# Substitutions in a nanobody directed at an Oceanobacillus cupin

A histidine, set at the edge of a strand beside a loop phenylalanine, marked the site addressed on the target, a cupin from Oceanobacillus. The binder was a nanobody (VHH). All structures and binding outcomes described here were computed, not measured.

Target sequence: MKIISFEKEYGAFIDTKTTKFTSNRILMDANEIRMGYMYLGNDDKIPFHEALADQLFMIVSGEGWVCGEDENRISLSSGKAAFWKKGEFHAAGTDSQMSALVIEGKNLNSQKVPVLKNVITSY

Starting binder sequence: QLQLVESGGGLVQAGGSLRLSCTASGSADAMGWFRQGPGKEREFVAAINVDSGTTYYADSVKGRFTISRDNAKNTLYLQMNSLKSEDTAVYYCAAITDGPFFGYNVWGKGTRVTVSS

Modelled complex:
């Protein structure tokens, strides 16, 4: 499992004659993608299961937790995401509420956003 | 919609064995077993990928439990050996289908396993 950021502080600042903004490149050259938007309320969770494709779990609003195969929960808030490679067992949930953009597909490892933490799934 | 029906639960002495069955009304991409003990949260037990046959086990059951599937019968099995009192729970069959994007989206009603000391 990888923890990544798409927060403004890690974005590229673009300043031209006519245009100013900060941008994060999240996915480049991904194939066979599926996307969904999830809303989790008080104590909702996605039970521990195998990723059937590479998965990016992007928290858009609120706060929650994620884990990999060690089942150790990592707290995340908006602007953070978890990445799970195909075959990794994982779970997610919240003690309050969150919304997440979830992307599954091939070669999602090609994303350009910063990796803040890399949780090894060996054993 | 896919339906899952568990059977094979019951009362067994510690050190004994049980085999749970889960009959599916159709195909799934992955199947697994969860359990909920008294006063505990539902926890993962074992999973099988239907296409690859790859299996995964919780550490607490590894070496004692075996997950398997009969493709011809659309039936998932959990062979439980060397049972302990801590294995007392309601056992749930679960499946991942091509419907919802993420996680187990189909659940059985559960079958009760009681391990007496």
């Amino acid at each position: 499992m990888k923890i990544i950021s798409f927060e403004k502080e890690y974005g590229a600042f673009i300043d031209t004659k006519t245009t100013k903004f900060t941008s994060n490149r999240i996915l480049m050259d991904a194939n066979e993608i599926r996307m969904g938007y999830m809303y989790l309320g008080n104590d909702d969770k996605i039970p521990f299961h195998e990723a059937l494709a590479d998965q990016l779990f992007m928290i858009v609003s609120g706060e929650g937790w994620v884990c990999g195969e060690d089942e150790n929960r990592i707290s995340l808030s908006s602007g953070k995401a978890a990445f799970w490679k195909k075959g990794e067992f994982h779970a997610a949930g919240t003690d309050s509420q969150m919304s997440a953009l979830v992307i599954e597909g091939k070669n999602l490892n090609s994303q350009k956003v910063p990796v803040l933490k890399n949780v090894i799934t060996s054993y | 919609q896919l339906q899952l029906v568990e059977s094979g639960g019951g009362l067994v002495q510690a050190g004994g064995s049980l085999r749970l069955s889960c009959t599916a009304s159709g195909s799934a991409d992955a199947m697994g077993w969860f359990r909920q003990g008294p006063g505990k949260e539902r926890e993962f037990v074992a999973a099988i990928n239907v296409d690859s046959g790859t299996t995964y086990y919780a550490d607490s059951v590894k070496g004692r439990f075996t997950i398997s599937r009969d493709n011809a019968k659309n039936t998932l099995y959990l062979q439980m050996n060397s049972l302990k009192s801590e294995d007392t729970a309601v056992y749930y069959c679960a499946a991942i289908t091509d419907g919802p994007f993420f996680g187990y989206n189909v659940w059985g009603k559960g079958t009760r396993v009681t391990v007496s000391s």

Numbering ran sequentially along each chain and followed no antibody scheme. Each design was built on, and compared with, the best sequence so far, termed the baseline.

## 1. A30V+A47L+Y56V

In the starting binder, A30 grazed target L52, A47 rested on target F89, and Y56 lay against target F48, E69 and F89. Set against the baseline, the variant was predicted to be a far weaker binder. It had no reliable placement on the target and was set aside. Crowding at position 47 or loss of the ring at 56 may have spoiled the fit around target F89.

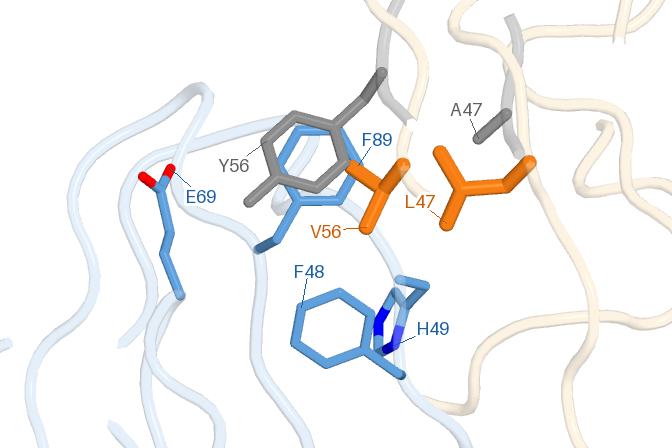
Binder substitutions Y56V and A47L, with old side chains in gray, new ones in orange, and target F48, H49, E69 and F89 in blue. These views use one predicted model apiece and draw its polar contacts as dashes; only those that persist from model to model count as bonds in the text.

## 2. N49Y+Y56V+G103K

Binder N49 lightly touched target E50 and L52, Y56 covered target F48, E69 and F89, and the G103 backbone hydrogen-bonded to target H49. The variant was expected to lose much of its affinity, and the baseline stood. No dependable complex emerged, so the cost of removing a ring could not be separated from that of enlarging the other side chains.

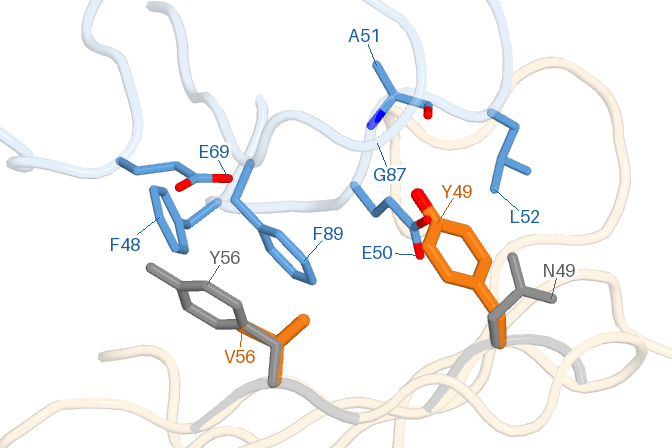
Y56V and N49Y overlaid on the baseline pose, near target F48, E50, L52, E69 and F89.

## 3. N49L+G103L+Y104L

Leucine replaced binder N49, at the fringe of target E50 and L52, and also G103 and Y104, which met target H49 through a backbone hydrogen bond and packing, respectively. The substitutions pushed predicted binding sharply downward and were dropped. The binder's position became uncertain, possibly because its hold on the histidine was disturbed.

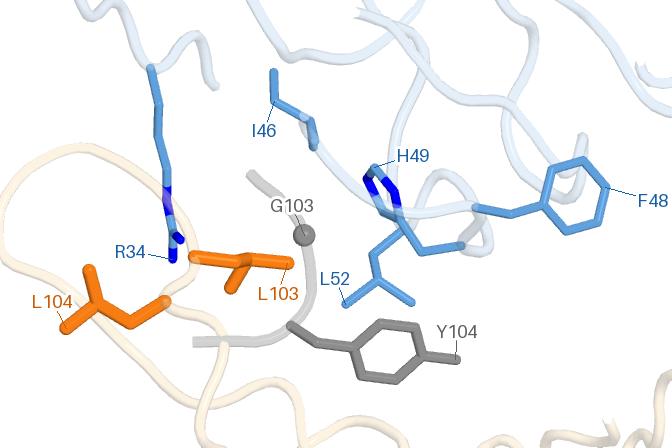
G103L and Y104L superimposed on the baseline pose, with target I46, F48, H49 and L52.

## 4. N49Y+I96H+D98Y

Binder N49 brushed target E50 and L52, I96 packed against target H49 and L52, and D98 formed a salt bridge with target R34. For this binder, the combination greatly hindered modelled binding and was not kept. No trustworthy contacts were obtained. Loss of the charge pair and a polar ring in place of isoleucine were both plausible causes.

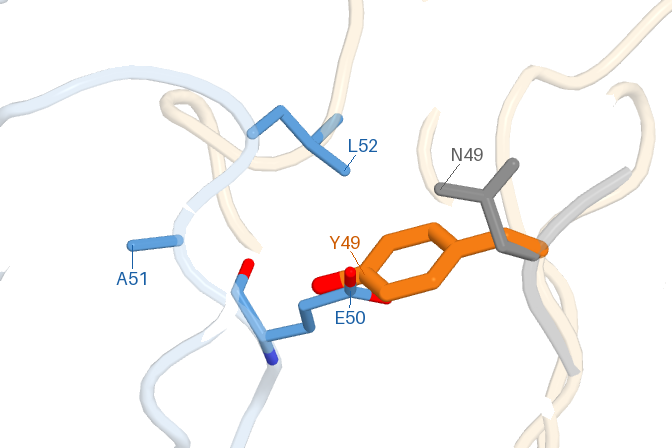
N49Y laid onto the baseline pose beside target E50, A51 and L52.

## 5. N49R+F102S+Y104W

Binder N49 bordered target E50 and L52, F102 sat on target M38 and V102, and Y104 leaned on target H49. Assessed against the target, the variant showed a large loss in computed affinity and was discarded. Its binding mode was unresolved, although serine would probably have supplied little of the nonpolar packing of phenylalanine.

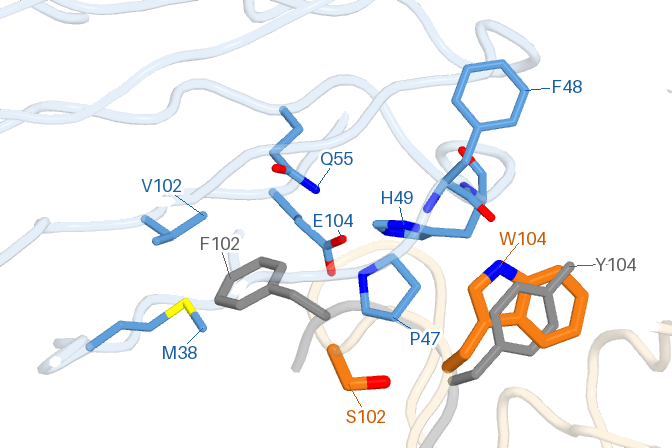
F102S and Y104W overlaid on the baseline pose, with target M38, F48, H49 and V102.

## 6. A47T+F102V

Binder A47 contacted target F89, while F102 contacted target M38 and V102. The pair of substitutions was predicted to leave a much poorer binder than the baseline, which was retained. No convincing arrangement was found. Valine may have been too short to replace the ring, or branched threonine awkward beside target F89.

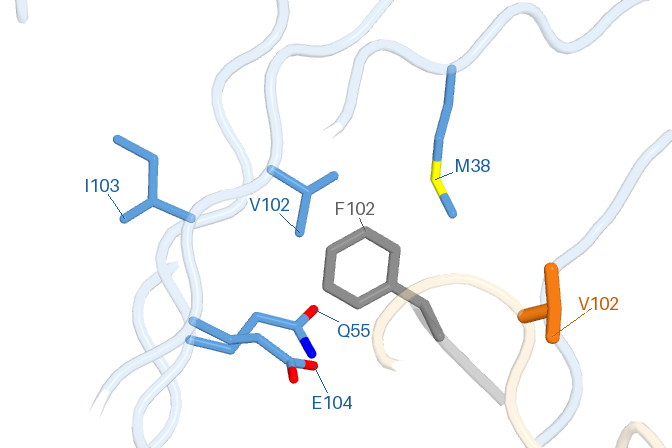
F102V with target M38, Q55, V102 and E104.

## 7. F101N+G103N

Binder F101 lay along target R34, M35 and G36, and G103 made its backbone hydrogen bond to target H49. Relative to the baseline, the variant was modelled as a far weaker binder and was not adopted. It could not be placed with confidence. A small amide at 101 was perhaps a poor substitute for a broad aromatic face.

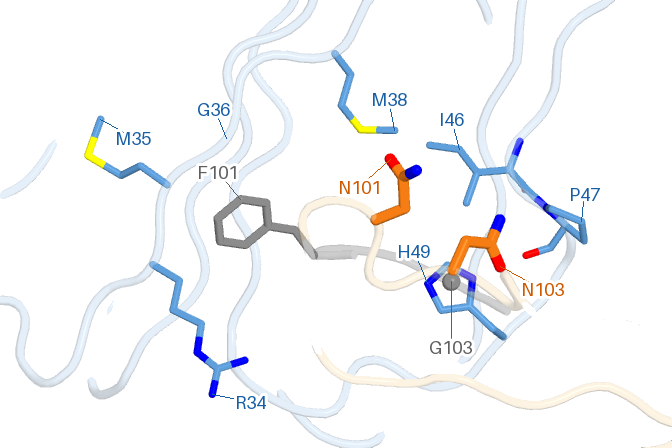
F101N and G103N superimposed on the baseline pose, near target R34, M35, G36 and H49.

## 8. Y56V+F101D+F102I

Binder Y56 packed against target F48, E69 and F89, F101 against target R34 through G36, and F102 against target M38 and V102. The variant was expected to lose affinity heavily, leaving the baseline in place. Its contacts could not be assigned. Removing these rings together, while adding a charge at a packing position, probably cost too much nonpolar surface.

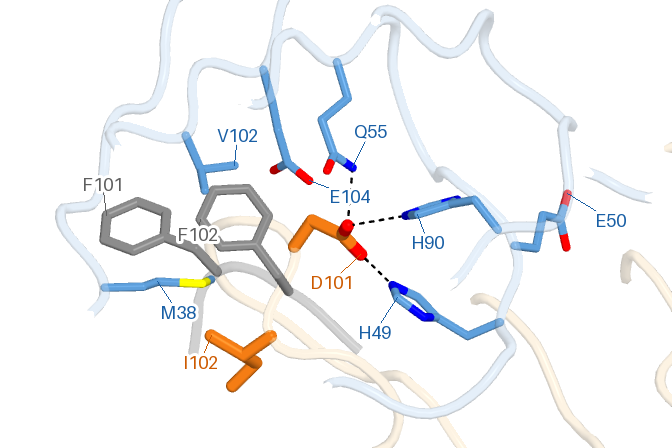
F101D and F102I with target M38, H49, V102 and E104.

## 9. Y56E+G103N

Binder Y56 adjoined target F48, E69 and F89, and the G103 backbone engaged target H49. These substitutions drove computed binding steeply downward and were not carried forward. No reliable complex resulted. Repulsion between the new glutamate and target E69 was a reasonable suspicion, but the asparagine could also have contributed.

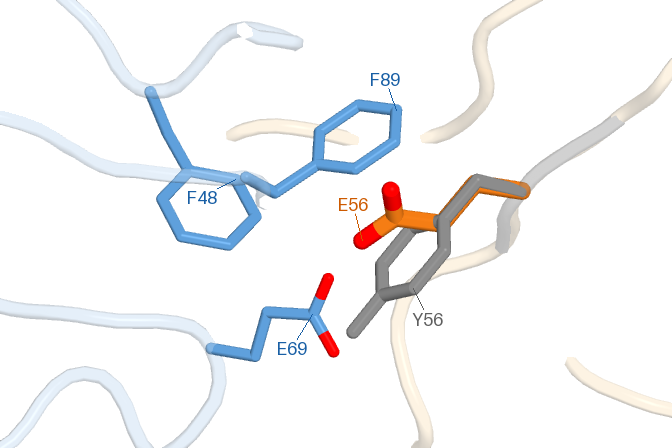
Y56E laid onto the baseline pose among target F48, E69 and F89.

## 10. G103I

Binder G103, hydrogen-bonded through its backbone to target H49, was replaced on its own. G103I helped predicted binding, and this design became the baseline.

The isoleucine packed against target I46, and neighbouring contacts shifted. Binder F102 took over the backbone hydrogen bond to target H49 and gained packing on L52 and A53 while leaving M38. Binder F101 drew away from target R34 and M35. The benefit probably came from the new hydrophobic contact together with this reseating of the loop. Lysine, leucine and asparagine had appeared at 103 only alongside other substitutions, so their individual effects remained unknown.

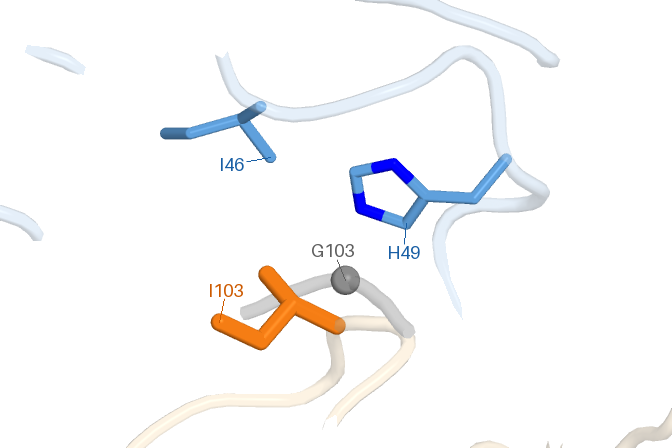
G103I with target I46 and H49.

## 11. Y56W+F101Y

In the new baseline, binder Y56 rested on target F48 and F89, and F101 on target G36, M38 and V102. Evaluated against the target, the variant gave a gain in predicted affinity, and both substitutions were kept.

Binder W56 packed against target E69 and F89. Y101 preserved the ring's contacts and added a hydrogen bond to the backbone of target Y37, while binder N49 settled against target E50. The tyrosine hydroxyl plausibly anchored an already well-placed ring, although its share of the gain was not isolated.

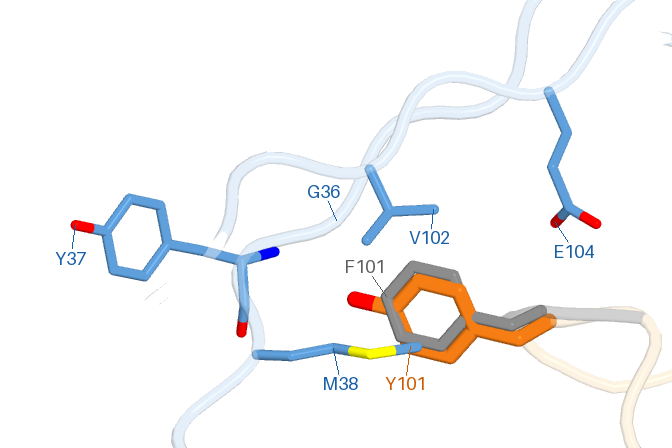
F101Y with target G36, Y37, M38 and V102.

## 12. D29Y+W56R+F102Y

Binder D29 touched target L52, and W56 touched target E69 and F89. Binder F102 packed against target R34, L52, A53 and E104, with backbone hydrogen bonds to H49 and E104. The substitutions were predicted to yield a better binder than the baseline, and all were carried forward.

Binder Y29 remained on target L52. R56 lay against target F48 and F89, formed a salt bridge with E69 and hydrogen-bonded to its backbone. Binder Y102 added a hydrogen bond to target R34 and kept the earlier contacts except the packing on E104. Elsewhere, the binder P100 backbone bonded to target R34, and binder W107 met target P47. Added polar pairing with little sacrifice of packing could explain the combined gain.

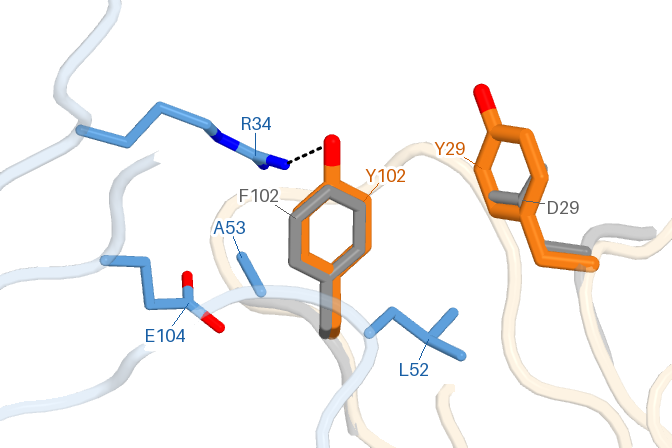
F102Y and D29Y with target R34, L52, A53 and E104.

## 13. R56Y

Binder R56, which spanned target F48 and F89 and engaged both the side chain and backbone of E69, was returned to the starting tyrosine. Compared with the baseline, the variant was a far weaker binder in the prediction, so arginine stayed.

Tyrosine packed against the same residues but made neither the salt bridge nor the hydrogen bond. The contacts of binder P100 with target R34 and binder W107 with target P47 also disappeared. This single substitution suggested that packing at 56 could not make up for polar pairing with target E69.

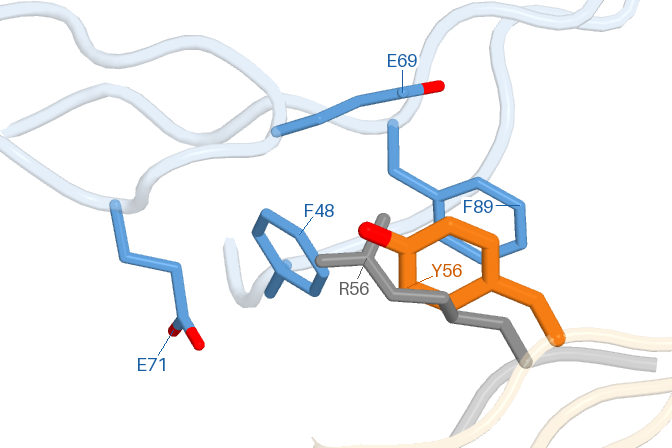
R56Y with target F48, E69, E71 and F89.

## 14. Y101G

Binder Y101 covered target G36, M38 and V102 and hydrogen-bonded to the Y37 backbone. The glycine variant was expected to lose a great deal of affinity and was rejected. G101 only skimmed target R34 and E104, and binder P100 lost its bond to target R34. Uncovering the nonpolar strand surface was the likely cost, perhaps compounded by a more flexible loop.

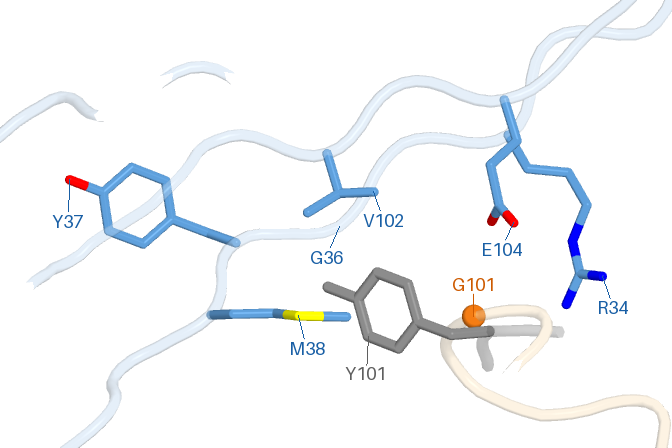
Y101G with target R34, G36, Y37, M38, V102 and E104.

## 15. A47S+Y101R

Binder A47 sat against target F89, and Y101 occupied the target G36, M38 and V102 surface while bonding to the Y37 backbone. The pair moved modelled binding downward, and the baseline was unchanged.

S47 scarcely reached target F89. R101 packed against target M38, V102 and E104, with a hydrogen bond to Q55 and a salt bridge to E104. Binder I103 gained contact with target H49, whereas binder P100 lost its bond to target R34. The new interactions apparently did not repay those lost, though either substitution could have been responsible.

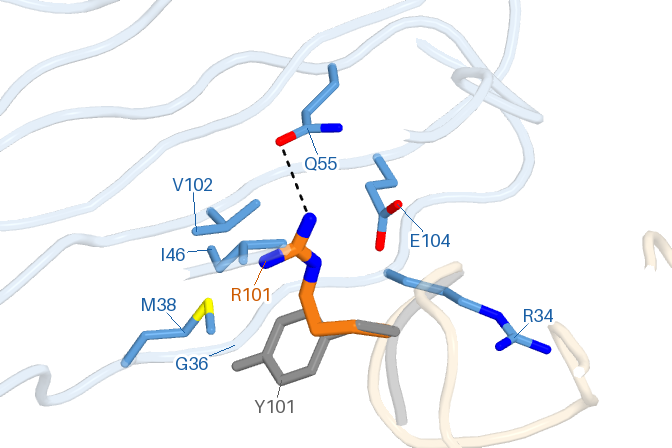
Y101R with target M38, Q55, V102 and E104.

## 16. I96T

Binder I96 packed against target H49 and L52. For this binder, threonine severely hindered predicted binding, and isoleucine was retained. The variant no longer had a well-defined position on the target. Because threonine is similarly branched but smaller and polar, the result pointed to a need for hydrophobic bulk here.

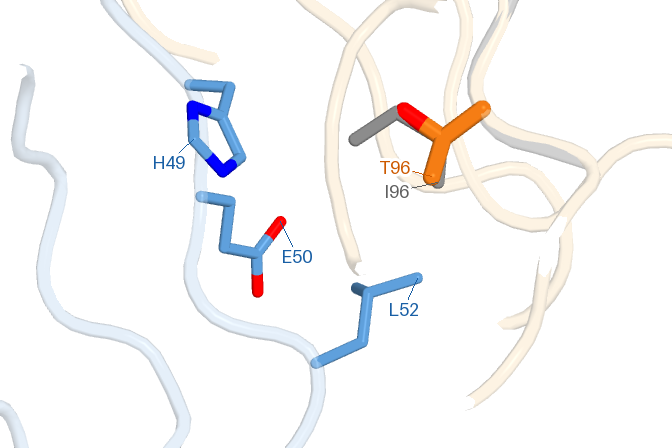
I96T overlaid on the baseline pose, with target H49, E50 and L52.

## 17. A47Y+G99W+Y101L

Binder A47 met target F89, and the G99 backbone hydrogen-bonded to target R34. Binder Y101 packed against target G36, M38 and V102 and bonded to the Y37 backbone. Judged against the target, the variant showed a loss in computed affinity and was not kept.

Y47 contacted target H49, E50 and F89 and hydrogen-bonded to E50. W99 packed against target R34 in place of the backbone bond, and L101 retained only target M38 and V102. Binder Y104 gained packing on target P47 and a hydrogen bond to the F48 backbone, but binder F44, I96 and P100 lost contacts with target F89, L52 and R34, respectively. The added bulk may have displaced more useful interactions, and leucine could not supply the tyrosine hydrogen bond.

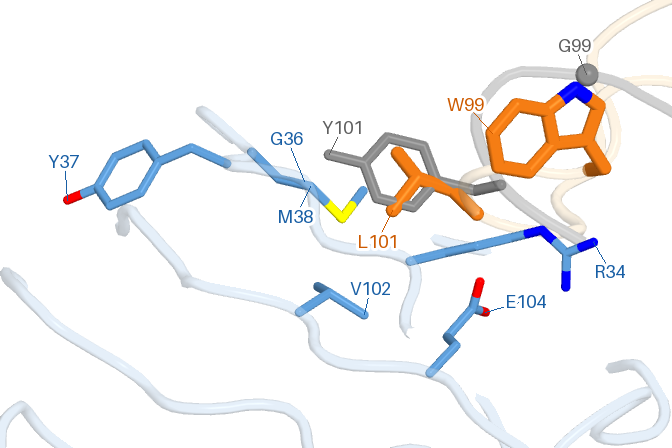
Y101L and G99W with target R34, G36, Y37, M38 and V102.

## Preferences of the target

Design 12 was the best overall and was predicted to bind far better than the start, with a confidently modelled interface. It carried D29Y+Y56R+F101Y+F102Y+G103I.

Final binder sequence: QLQLVESGGGLVQAGGSLRLSCTASGSAYAMGWFRQGPGKEREFVAAINVDSGTTRYADSVKGRFTISRDNAKNTLYLQMNSLKSEDTAVYYCAAITDGPYYIYNVWGKGTRVTVSS

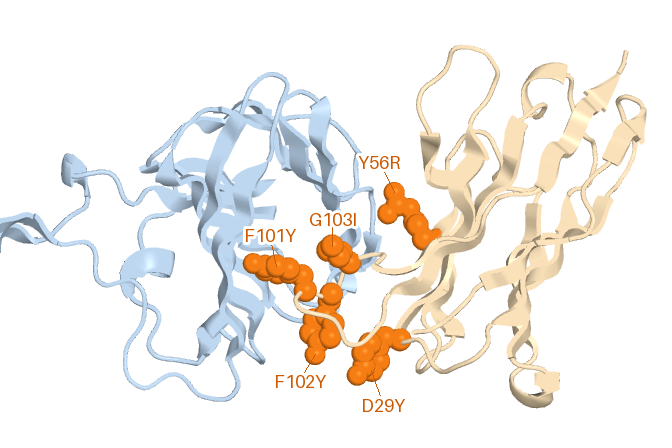
The whole final complex, with the target in pale blue, the binder in pale orange, and side chains differing from the start as orange spheres.

The predictions favored nonpolar packing supported by well-placed polar bonds, and single substitutions gave the clearest evidence. They supported a binder arginine at 56 to pair with target E69 across F48 and F89, a hydrophobic isoleucine at 96 against target H49 and L52, and another at 103 against target I46. At 101, they favored tyrosine, whose ring covered target G36, M38 and V102 while it bonded to the Y37 backbone.

Tyrosines at binder 29, on target L52, and at 102, between target R34, L52 and A53, were supported only as part of a group. Binder F34, E41, F44 and W107 also contacted the target but were never varied.

The predictions disfavored a smaller, polar residue at 96, removal of the side chain at 101, and exchange of the salt bridge at 56 for packing alone. Combined substitutions argued more tentatively for keeping alanine at 47, glycine at 99 and an aromatic ring at 102, and against adding new contacts at the expense of the backbone hydrogen bonds to target R34.